Designing a minibinder for ATP phosphoribosyltransferase

The target is ATP phosphoribosyltransferase from Bacillota.

Target sequence: MQPVTIALAKGRPAKQTIKLLQAAGLTFEELDATSRKLVFYNEDRTARVIFLKGMDVPIYVEKGAADIGIVGKDNIIESQAEVYELLDLGIGKCKFSIAAKQGVTLSSDNEITIATKYPIVAKRYFSKRNQSIDVVKLNGSVELAPLIGLADYIVDIVETGNTLRENGLEILEDIETISTKAIVNKASFATRSAEIQSIINRLSTVVG

Starting binder sequence: ESKYEKMLKGAKVHKDFLKNFIAFLKKYGNGEGSKEQLKLAKSELKEVEKDVKKYEKLVEKEKAAQ

Computed backbone of the complex, before any changes:
Amino acid sequence: MQPVTIALAKGRPAKQTIKLLQAAGLTFEELDATSRKLVFYNEDRTARVIFLKGMDVPIYVEKGAADIGIVGKDNIIESQAEVYELLDLGIGKCKFSIAAKQGVTLSSDNEITIATKYPIVAKRYFSKRNQSIDVVKLNGSVELAPLIGLADYIVDIVETGNTLRENGLEILEDIETISTKAIVNKASFATRSAEIQSIINRLSTVVG
Amino acid sequence: ESKYEKMLKGAKVHKDFLKNFIAFLKKYGNGEGSKEQLKLAKSELKEVEKDVKKYEKLVEKEKAAQ
């Protein structure tokens, strides 16, 4: 009766995600990665899409603004949102890496400083190593931090490494491989199981 | 169910979603991105409220002609 609400993350994987939805028979009128509209319905109005910033998708799913979210694993980890992760879409592949100026080695000291957009990801990784860190949270231009002396190391998402090299940085260590996931609100999973599973199954047939 | 009855149902569903989403953004929204979304949602709500009134009239005319 009510459409299933799907939250899509804006950003680099959005175009591929829209194509996967189309391949799964979920076509939303006027939906493209550049649209300024908020809400998009499919033809039979069984589903609707809302565009959110990637950082917001997991929280909006957890709190029930959306039943399903399609978002990078980076945002799922960083949000700590309580959701079910049901499907790996296998798109938007990248990795979290530790980087620094060329020639720098990763110290095992407990006083190293990490600049990052993702303090939870960084703290989680170094906690596994029994290493406390100081975090400088930045919303952008993370690659500048080592160059201006704000931090010796960064934790960031890396695809090719070209931006790092252009700034005189190199990868020291890889933390985790990231891809786009389908996540589900826990209450919706219990009360709307058939509708949600239908959408997840259709997506799973096209992700390969 | 007629064409206009389907459109009216769809408009009401969209209106209810926008009202709930606006309430959600007011409660949980934080920062510039949620401010932009709130502005868009309010604008879309005004448009769908006009659509509801329009389709209610069309359904009314349709029933009177039967």
């Amino acid at each position: 009766m009510q459409p299933v609400t799907i939250a899509l993350a804006k950003g680099r994987p959005a175009k591929q995600t829209i194509k996967l939805l189309q391949a799964a028979g979920l076509t939303f009128e006027e939906l493209d990665a550049t649209s300024r509209k908020l809400v998009f319905y499919n033809e039979d109005r069984t589903a609707r899409v809302i565009f959110l910033k990637g950082m917001d998708v997991p929280i909006y799913v957890e709190k029930g603004a959306a039943d399903i979210g399609i978002v990078g694993k980076d945002n799922i980890i960083e949000s700590q949102a309580e959701v079910y992760e049901l499907l790996d879409l296998g798109i938007g592949k990248c990795k979290f890496s530790i980087a620094a100026k060329q020639g720098v080695t990763l110290s095992s000291d407990n006083e190293i400083t990490i600049a990052t957009k993702y303090p939870i990801v960084a703290k989680r990784y170094f906690s596994k190593r029994n290493q406390s860190i100081d975090v400088v949270k930045l919303n952008g231009s993370v690659e500048l931090a080592p160059l201006i002396g704000l931090a010796d190391y960064i934790v960031d998402i890396v695809e090719t490494g070209n931006t790092l090299r252009e700034n005189g940085l190199e990868i020291l260590e890889d933390i985790e491989t990231i891809s786009t996931k389908a996540i589900v609100n826990k209450a919706s999973f219990a009360t709307r199981s058939a509708e949600i599973q239908s959408i997840i199954n259709r997506l799973s047939t096209v992700v390969g | 169910e007629s064409k206009y009855e389907k459109m009216l149902k769809g408009a009401k569903v969209h209106k209810d979603f926008l009202k709930n989403f606006i309430a959600f953004l007011k409660k949980y929204g934080n920062g510039e991105g949620s401010k932009e979304q709130l502005k868009l949602a309010k604008s879309e709500l005004k448009e769908v409220e006009k659509d509801v009134k329009k389709y209610e009239k069309l359904v009314e005319k349709e029933k009177a002609a039967q």

All structures and binding changes here are computed predictions, not measurements.

Q: In round 1, binder H14 touches target V39 and hydrogen-bonds to target Y41, while binder G33 grazes target K53. What happens to binding with H to W at position 14 and G to L at position 33?

A: Predicted binding deteriorates sharply, so the starting design remains the current lead. No reliable binding arrangement emerges. Added bulk may be responsible, but neither mutation can be blamed alone.

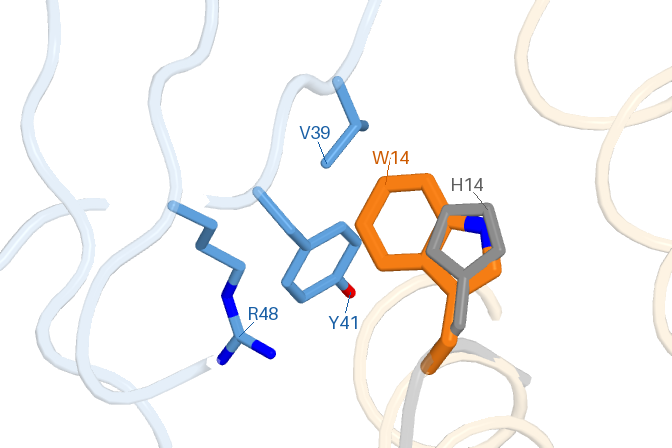
H to W at position 14, overlaid on the earlier pose, with the old side chain gray, the new one orange and target V39, Y41 and R48 blue. Here and below, any dashes link polar atoms that lie close in one sampled model; the text goes by what most predictions agree on, which may be fewer bonds.

Q: Binder F17, in the first helix, rests against target V39, R48 and I50. Is F to M at position 17 better, worse or the same for binding?

A: Far worse, the model predicts, and it cannot place the binder confidently. Methionine is hydrophobic too, so this patch may need the ring's broad, rigid shape.

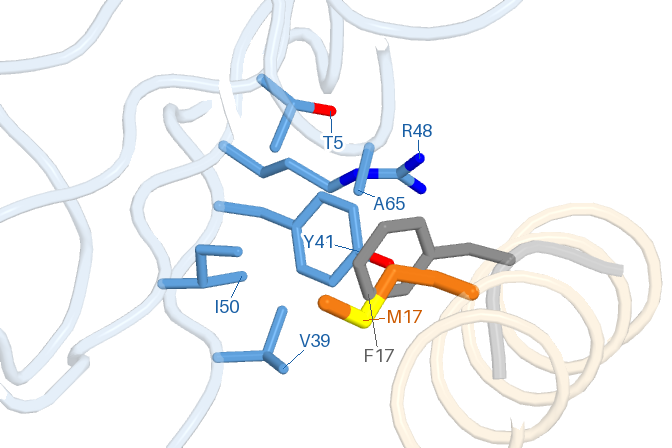
F to M at position 17, beside target V39, R48 and I50.

Q: Binder F24 lies against target Y60, K63 and A65. What would you expect F to Y at position 24 to do to binding?

A: It is predicted to weaken it greatly, leaving no dependable pose. Tyrosine adds only a hydroxyl, which may lack room or a hydrogen-bond partner here.

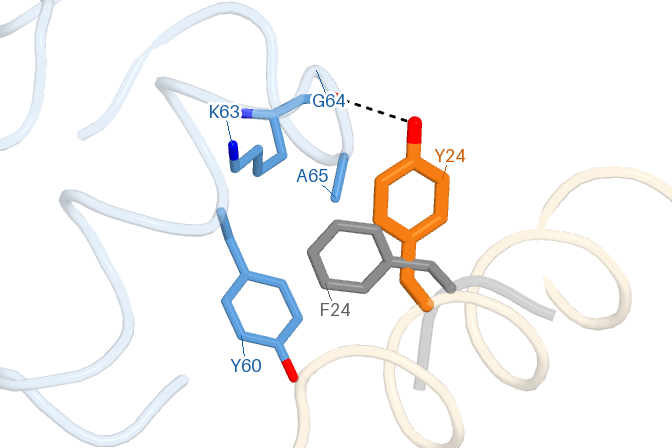
F to Y at position 24, beside target Y60, K63 and A65.

Q: Binder L18 only brushes target L38. By your best estimate, does L to Y at position 18 strengthen, weaken or preserve binding?

A: It weakens it greatly, by the computed estimate. The binder's placement becomes uncertain, and leucine's faint contact does not explain why.

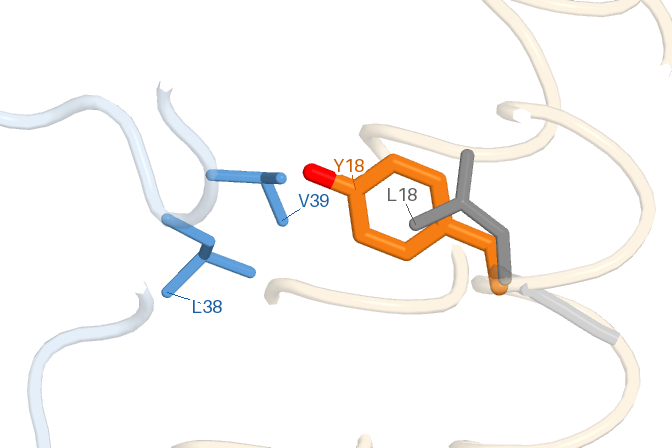
L to Y at position 18, near target L38 and V39.

Q: Round 5 returns to binder H14, which touches target V39 and Y41 and hydrogen-bonds to the latter. Does H to D at position 14 strengthen binding?

A: Yes, predicted binding strengthens, and this variant becomes the current lead. Aspartate keeps only the packing against target Y41. In the binder's second helix, Q37 trades a hydrogen bond to the backbone of target F51 for one to target D56. Binder E44 gains contact with target L38 and a bond to the backbone of target V39. A small acidic residue may let the helices settle better, and may suit the positive charge of nearby target R45.

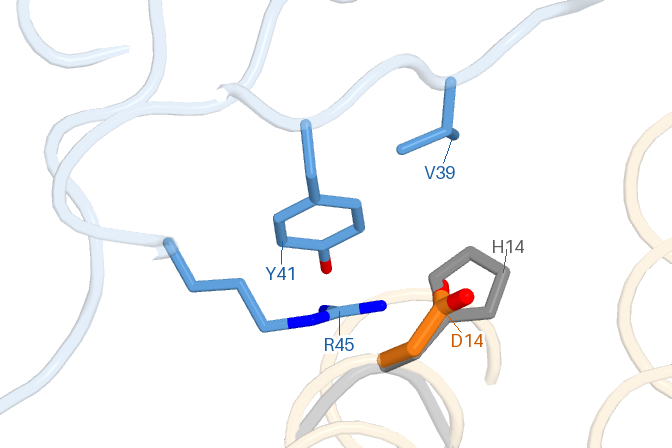
H to D at position 14, with target V39, Y41 and R45.

Q: Binder F21 nestles among target L38, I50, Y60 and A65. What happens to binding with F to E at position 21?

A: Modelled binding deteriorates badly, with no convincing complex. Burying a charge among these largely nonpolar side chains is probably too costly.

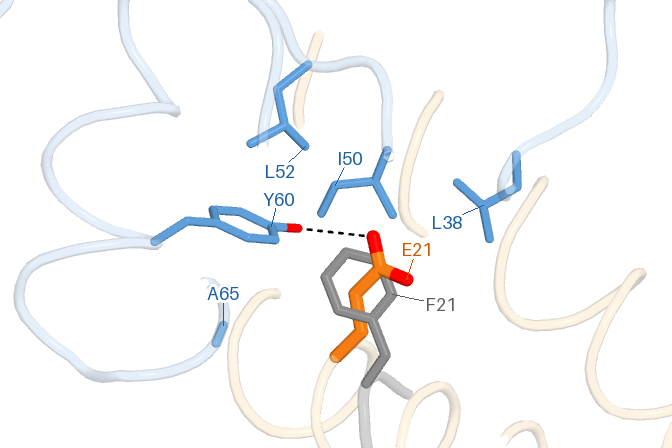
F to E at position 21, among target L38, I50, Y60 and A65.

Q: Binder L25 leans on target Y60. Is L to Y at position 25 better, worse or the same as the current lead?

A: Far worse, by prediction. Tyrosine keeps that contact and hydrogen-bonds to target D56, but binder Q37 loses its bonds to target D56 and Y60. The larger ring may displace the glutamine, a cost that new packing elsewhere apparently fails to repay.

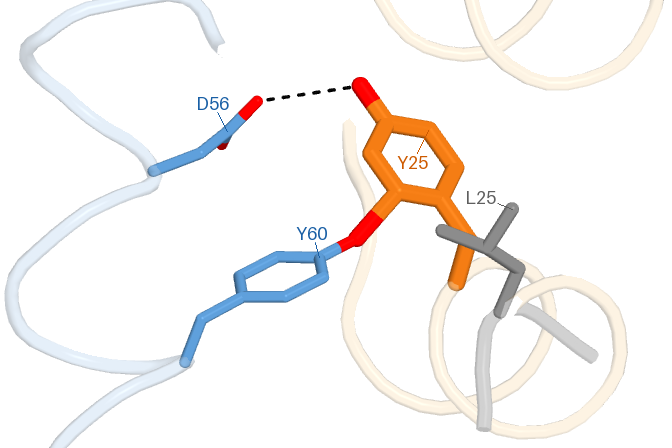
L to Y at position 25, with target D56 and Y60.

Q: Binder L40, in the second helix, sits against target L38. What would you expect from L to Q at position 40?

A: Much weaker predicted binding. Glutamine bonds to the backbone of target R36, but the leucine pairing disappears, as does the bond from binder Q37 to target D56. Hydrophobic contact seems worth more here than a new polar link.

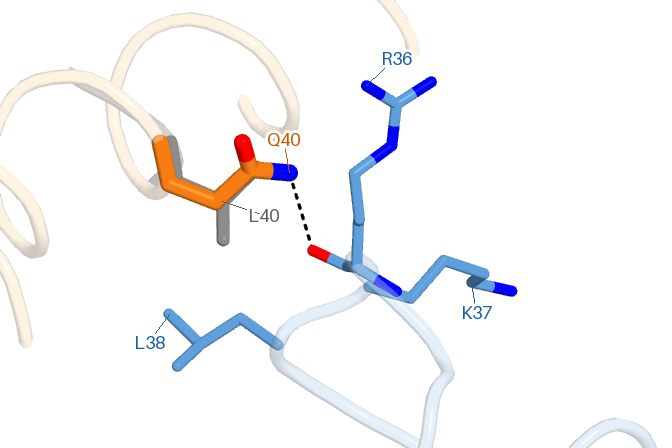
L to Q at position 40, beside target R36, K37 and L38.

Q: Binder F17 covers target T5, V39, R48 and I50, and binder F24 meets target Y60, K63 and A65. Would you estimate that F to D at position 17 with F to L at position 24 strengthens, weakens or preserves binding?

A: The pair weakens it severely in the model, which finds no trustworthy pose. Losing both rings probably strips away important packing, though their shares cannot be separated.

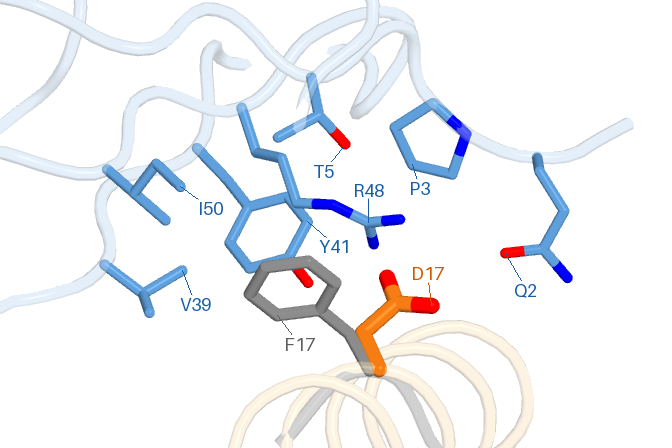
F to D at position 17, overlaid on the earlier pose near target T5, V39, R48 and I50.

Q: Binder G33, in the second helix, scarcely reaches target K53. Does G to Y at position 33 strengthen binding?

A: No, predicted binding gets much weaker. Tyrosine presses against target L52 and K53, but binder Q37 loses its bonds to target D56 and Y60, and binder F21 leaves target A65. The ring may wedge the neighboring interface apart.

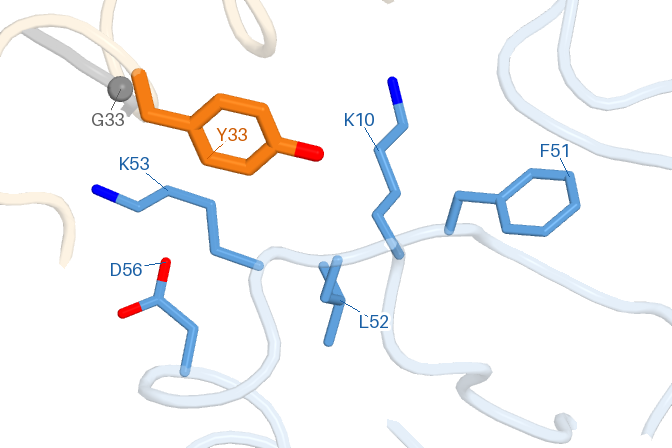
G to Y at position 33, with target L52, K53 and D56.

Q: Binder D14 touches target Y41, while binder K15 makes no lasting target contact. What happens with D to H at position 14 and K to R at position 15?

A: Computed binding deteriorates. Histidine recovers its original contacts, and arginine finds no steady partner. The bonds from binder Q37 to target D56 and from binder E44 to the backbone of target V39 vanish. This reversal of round 5 points to histidine, although arginine may contribute.

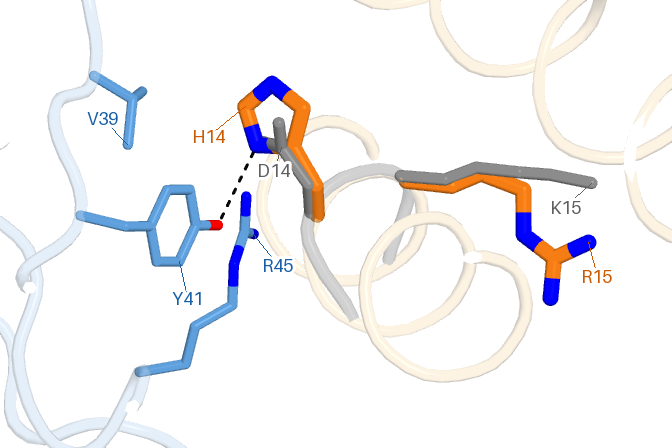
D to H at position 14 and K to R at position 15, with target V39, Y41 and R45.

Q: Binder F17 contacts target T5, V39, R48 and I50, and binder Y28 lies along target K63. Is F to N at position 17 with Y to M at position 28 better, worse or the same?

A: Far worse, as modelled. The binder adopts a different pose, with asparagine touching target Y84 and A190 and bonding to the backbone of target K186, and methionine skimming target L87, N201 and S204. The move suggests that the original interface has lost its anchoring, though neither mutation is tested alone.

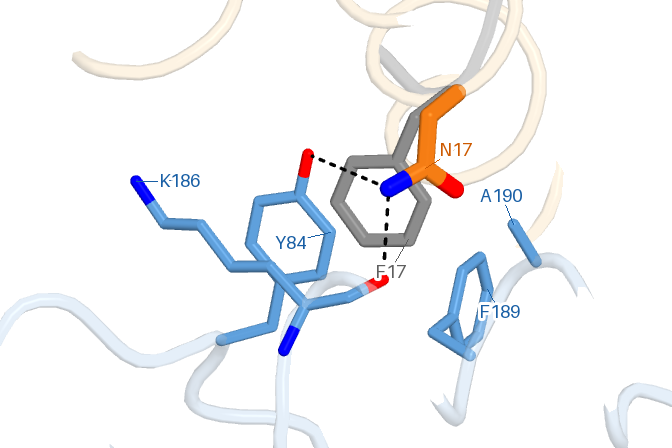
F to N at position 17, with the old binder overlaid on the new pose near target Y84, K186 and A190.

Q: Binder F24 still meets target Y60, K63 and A65. What is your estimate for F to I at position 24: does it strengthen, weaken or preserve binding?

A: It weakens it, by the model's estimate. Isoleucine touches target K63, G64 and A65 but misses Y60, and binder Q37 loses its bonds to target D56 and Y60. A shorter, branched side chain probably cannot match the ring's reach.

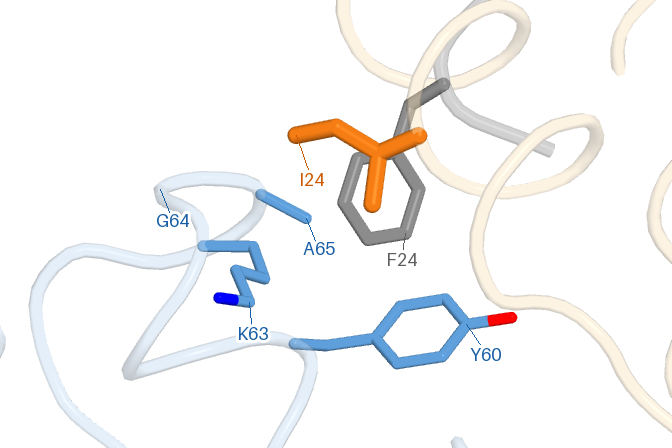
F to I at position 24, beside target Y60, K63, G64 and A65.

Q: Binder G33 makes only glancing contact with target K53. Does G to S at position 33 strengthen binding?

A: Yes, predicted binding strengthens, and S33 joins D14 in the current lead. Serine rests against target K53 and hydrogen-bonds to target D56. Unlike tyrosine, it seems small enough to add contacts without disturbing its neighbors.

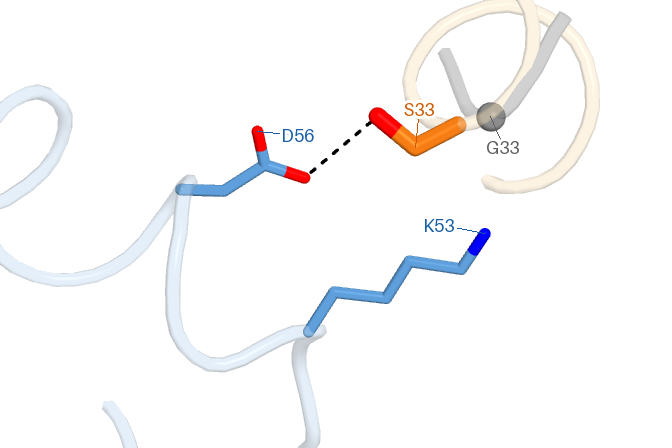
G to S at position 33, with target K53 and D56.

Q: Binder D14 sits against target Y41. What happens to binding with D to F at position 14?

A: Predicted binding deteriorates steeply, and no pose is convincing. Extra bulk, lost charge or both may be responsible, consistent with aspartate outperforming histidine here.

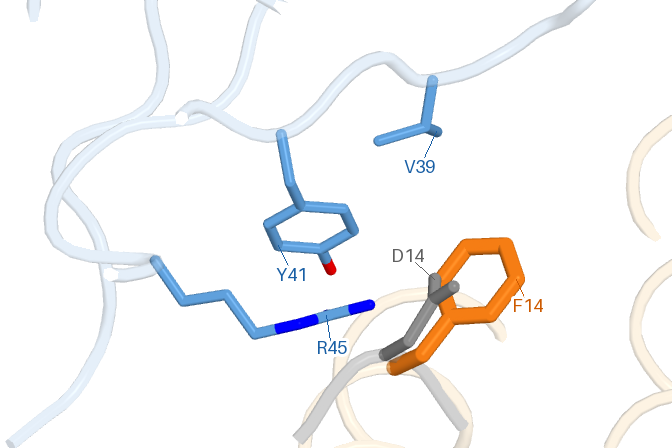
D to F at position 14, near target V39, Y41 and R45.

Q: Binder V13 touches target P3, while binder Q37 contacts target L52 and Y60 and hydrogen-bonds to target D56 and Y60. Is V to I at position 13 with Q to Y at position 37 better, worse or the same?

A: Better, by prediction, and both mutations enter the current lead. Isoleucine reaches target Y41 as well as P3. Tyrosine spreads over target L52, D56 and Y60, bonding to D56 and the backbone of target K53. Binder L40 picks up packing against target L38, while the backbone of binder G10 loses a bond to target R45. Fuller packing plausibly explains the gain, but neither mutation can take sole credit.

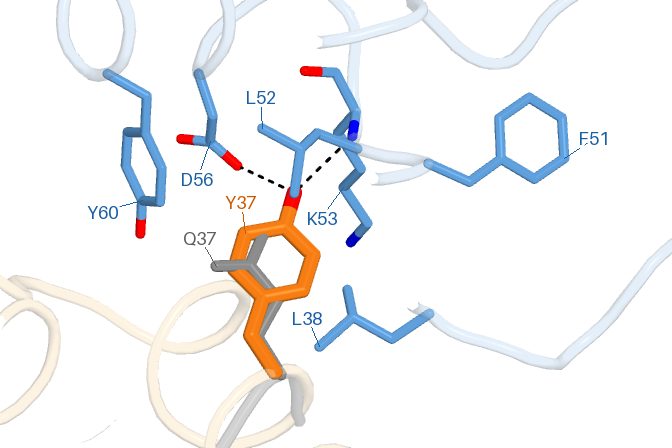
Q to Y at position 37, among target L52, K53, D56 and Y60.

The best design overall carries I13, D14, S33 and Y37, and is predicted to bind far better than the start, with a confidently modelled interface.

Final binder sequence: ESKYEKMLKGAKIDKDFLKNFIAFLKKYGNGESSKEYLKLAKSELKEVEKDVKKYEKLVEKEKAAQ

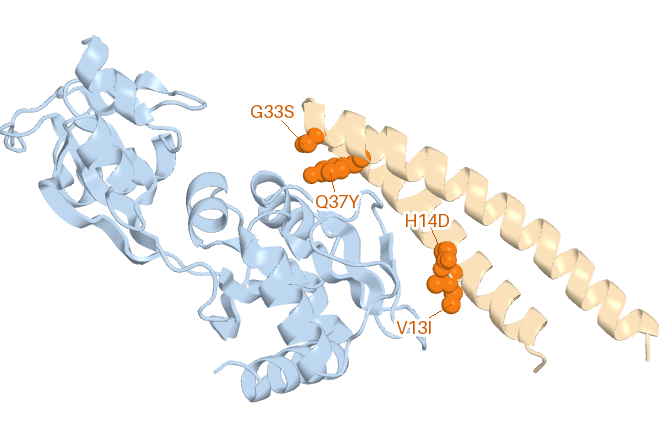
The final complex, with the target pale blue, the binder pale orange and side chains that differ from the start as orange spheres.

Against this target, the predictions favor a hydrophobic stripe along the binder's first helix. Phenylalanines at positions 17, 21 and 24 cover the target from V39 and I50 across to Y60 and A65, supported by binder I13, L25 and Y28. Position 14 does best with aspartate, which forms a salt bridge with target R45 in the final model.

On the second helix, they favor a small hydrogen-bond donor at position 33 and, alongside binder I13, tyrosine at position 37, with both 33 and 37 engaging target D56. Binder L40 supplies hydrophobic contact with target L38, while binder E44 bonds to the backbone of target L38 and V39.

The predictions disfavor replacing the phenylalanines, even with similar residues, making position 40 polar, or putting large rings at positions 14, 18, 25 and 33. A new contact seems to help most when the surrounding packing and hydrogen bonds largely survive.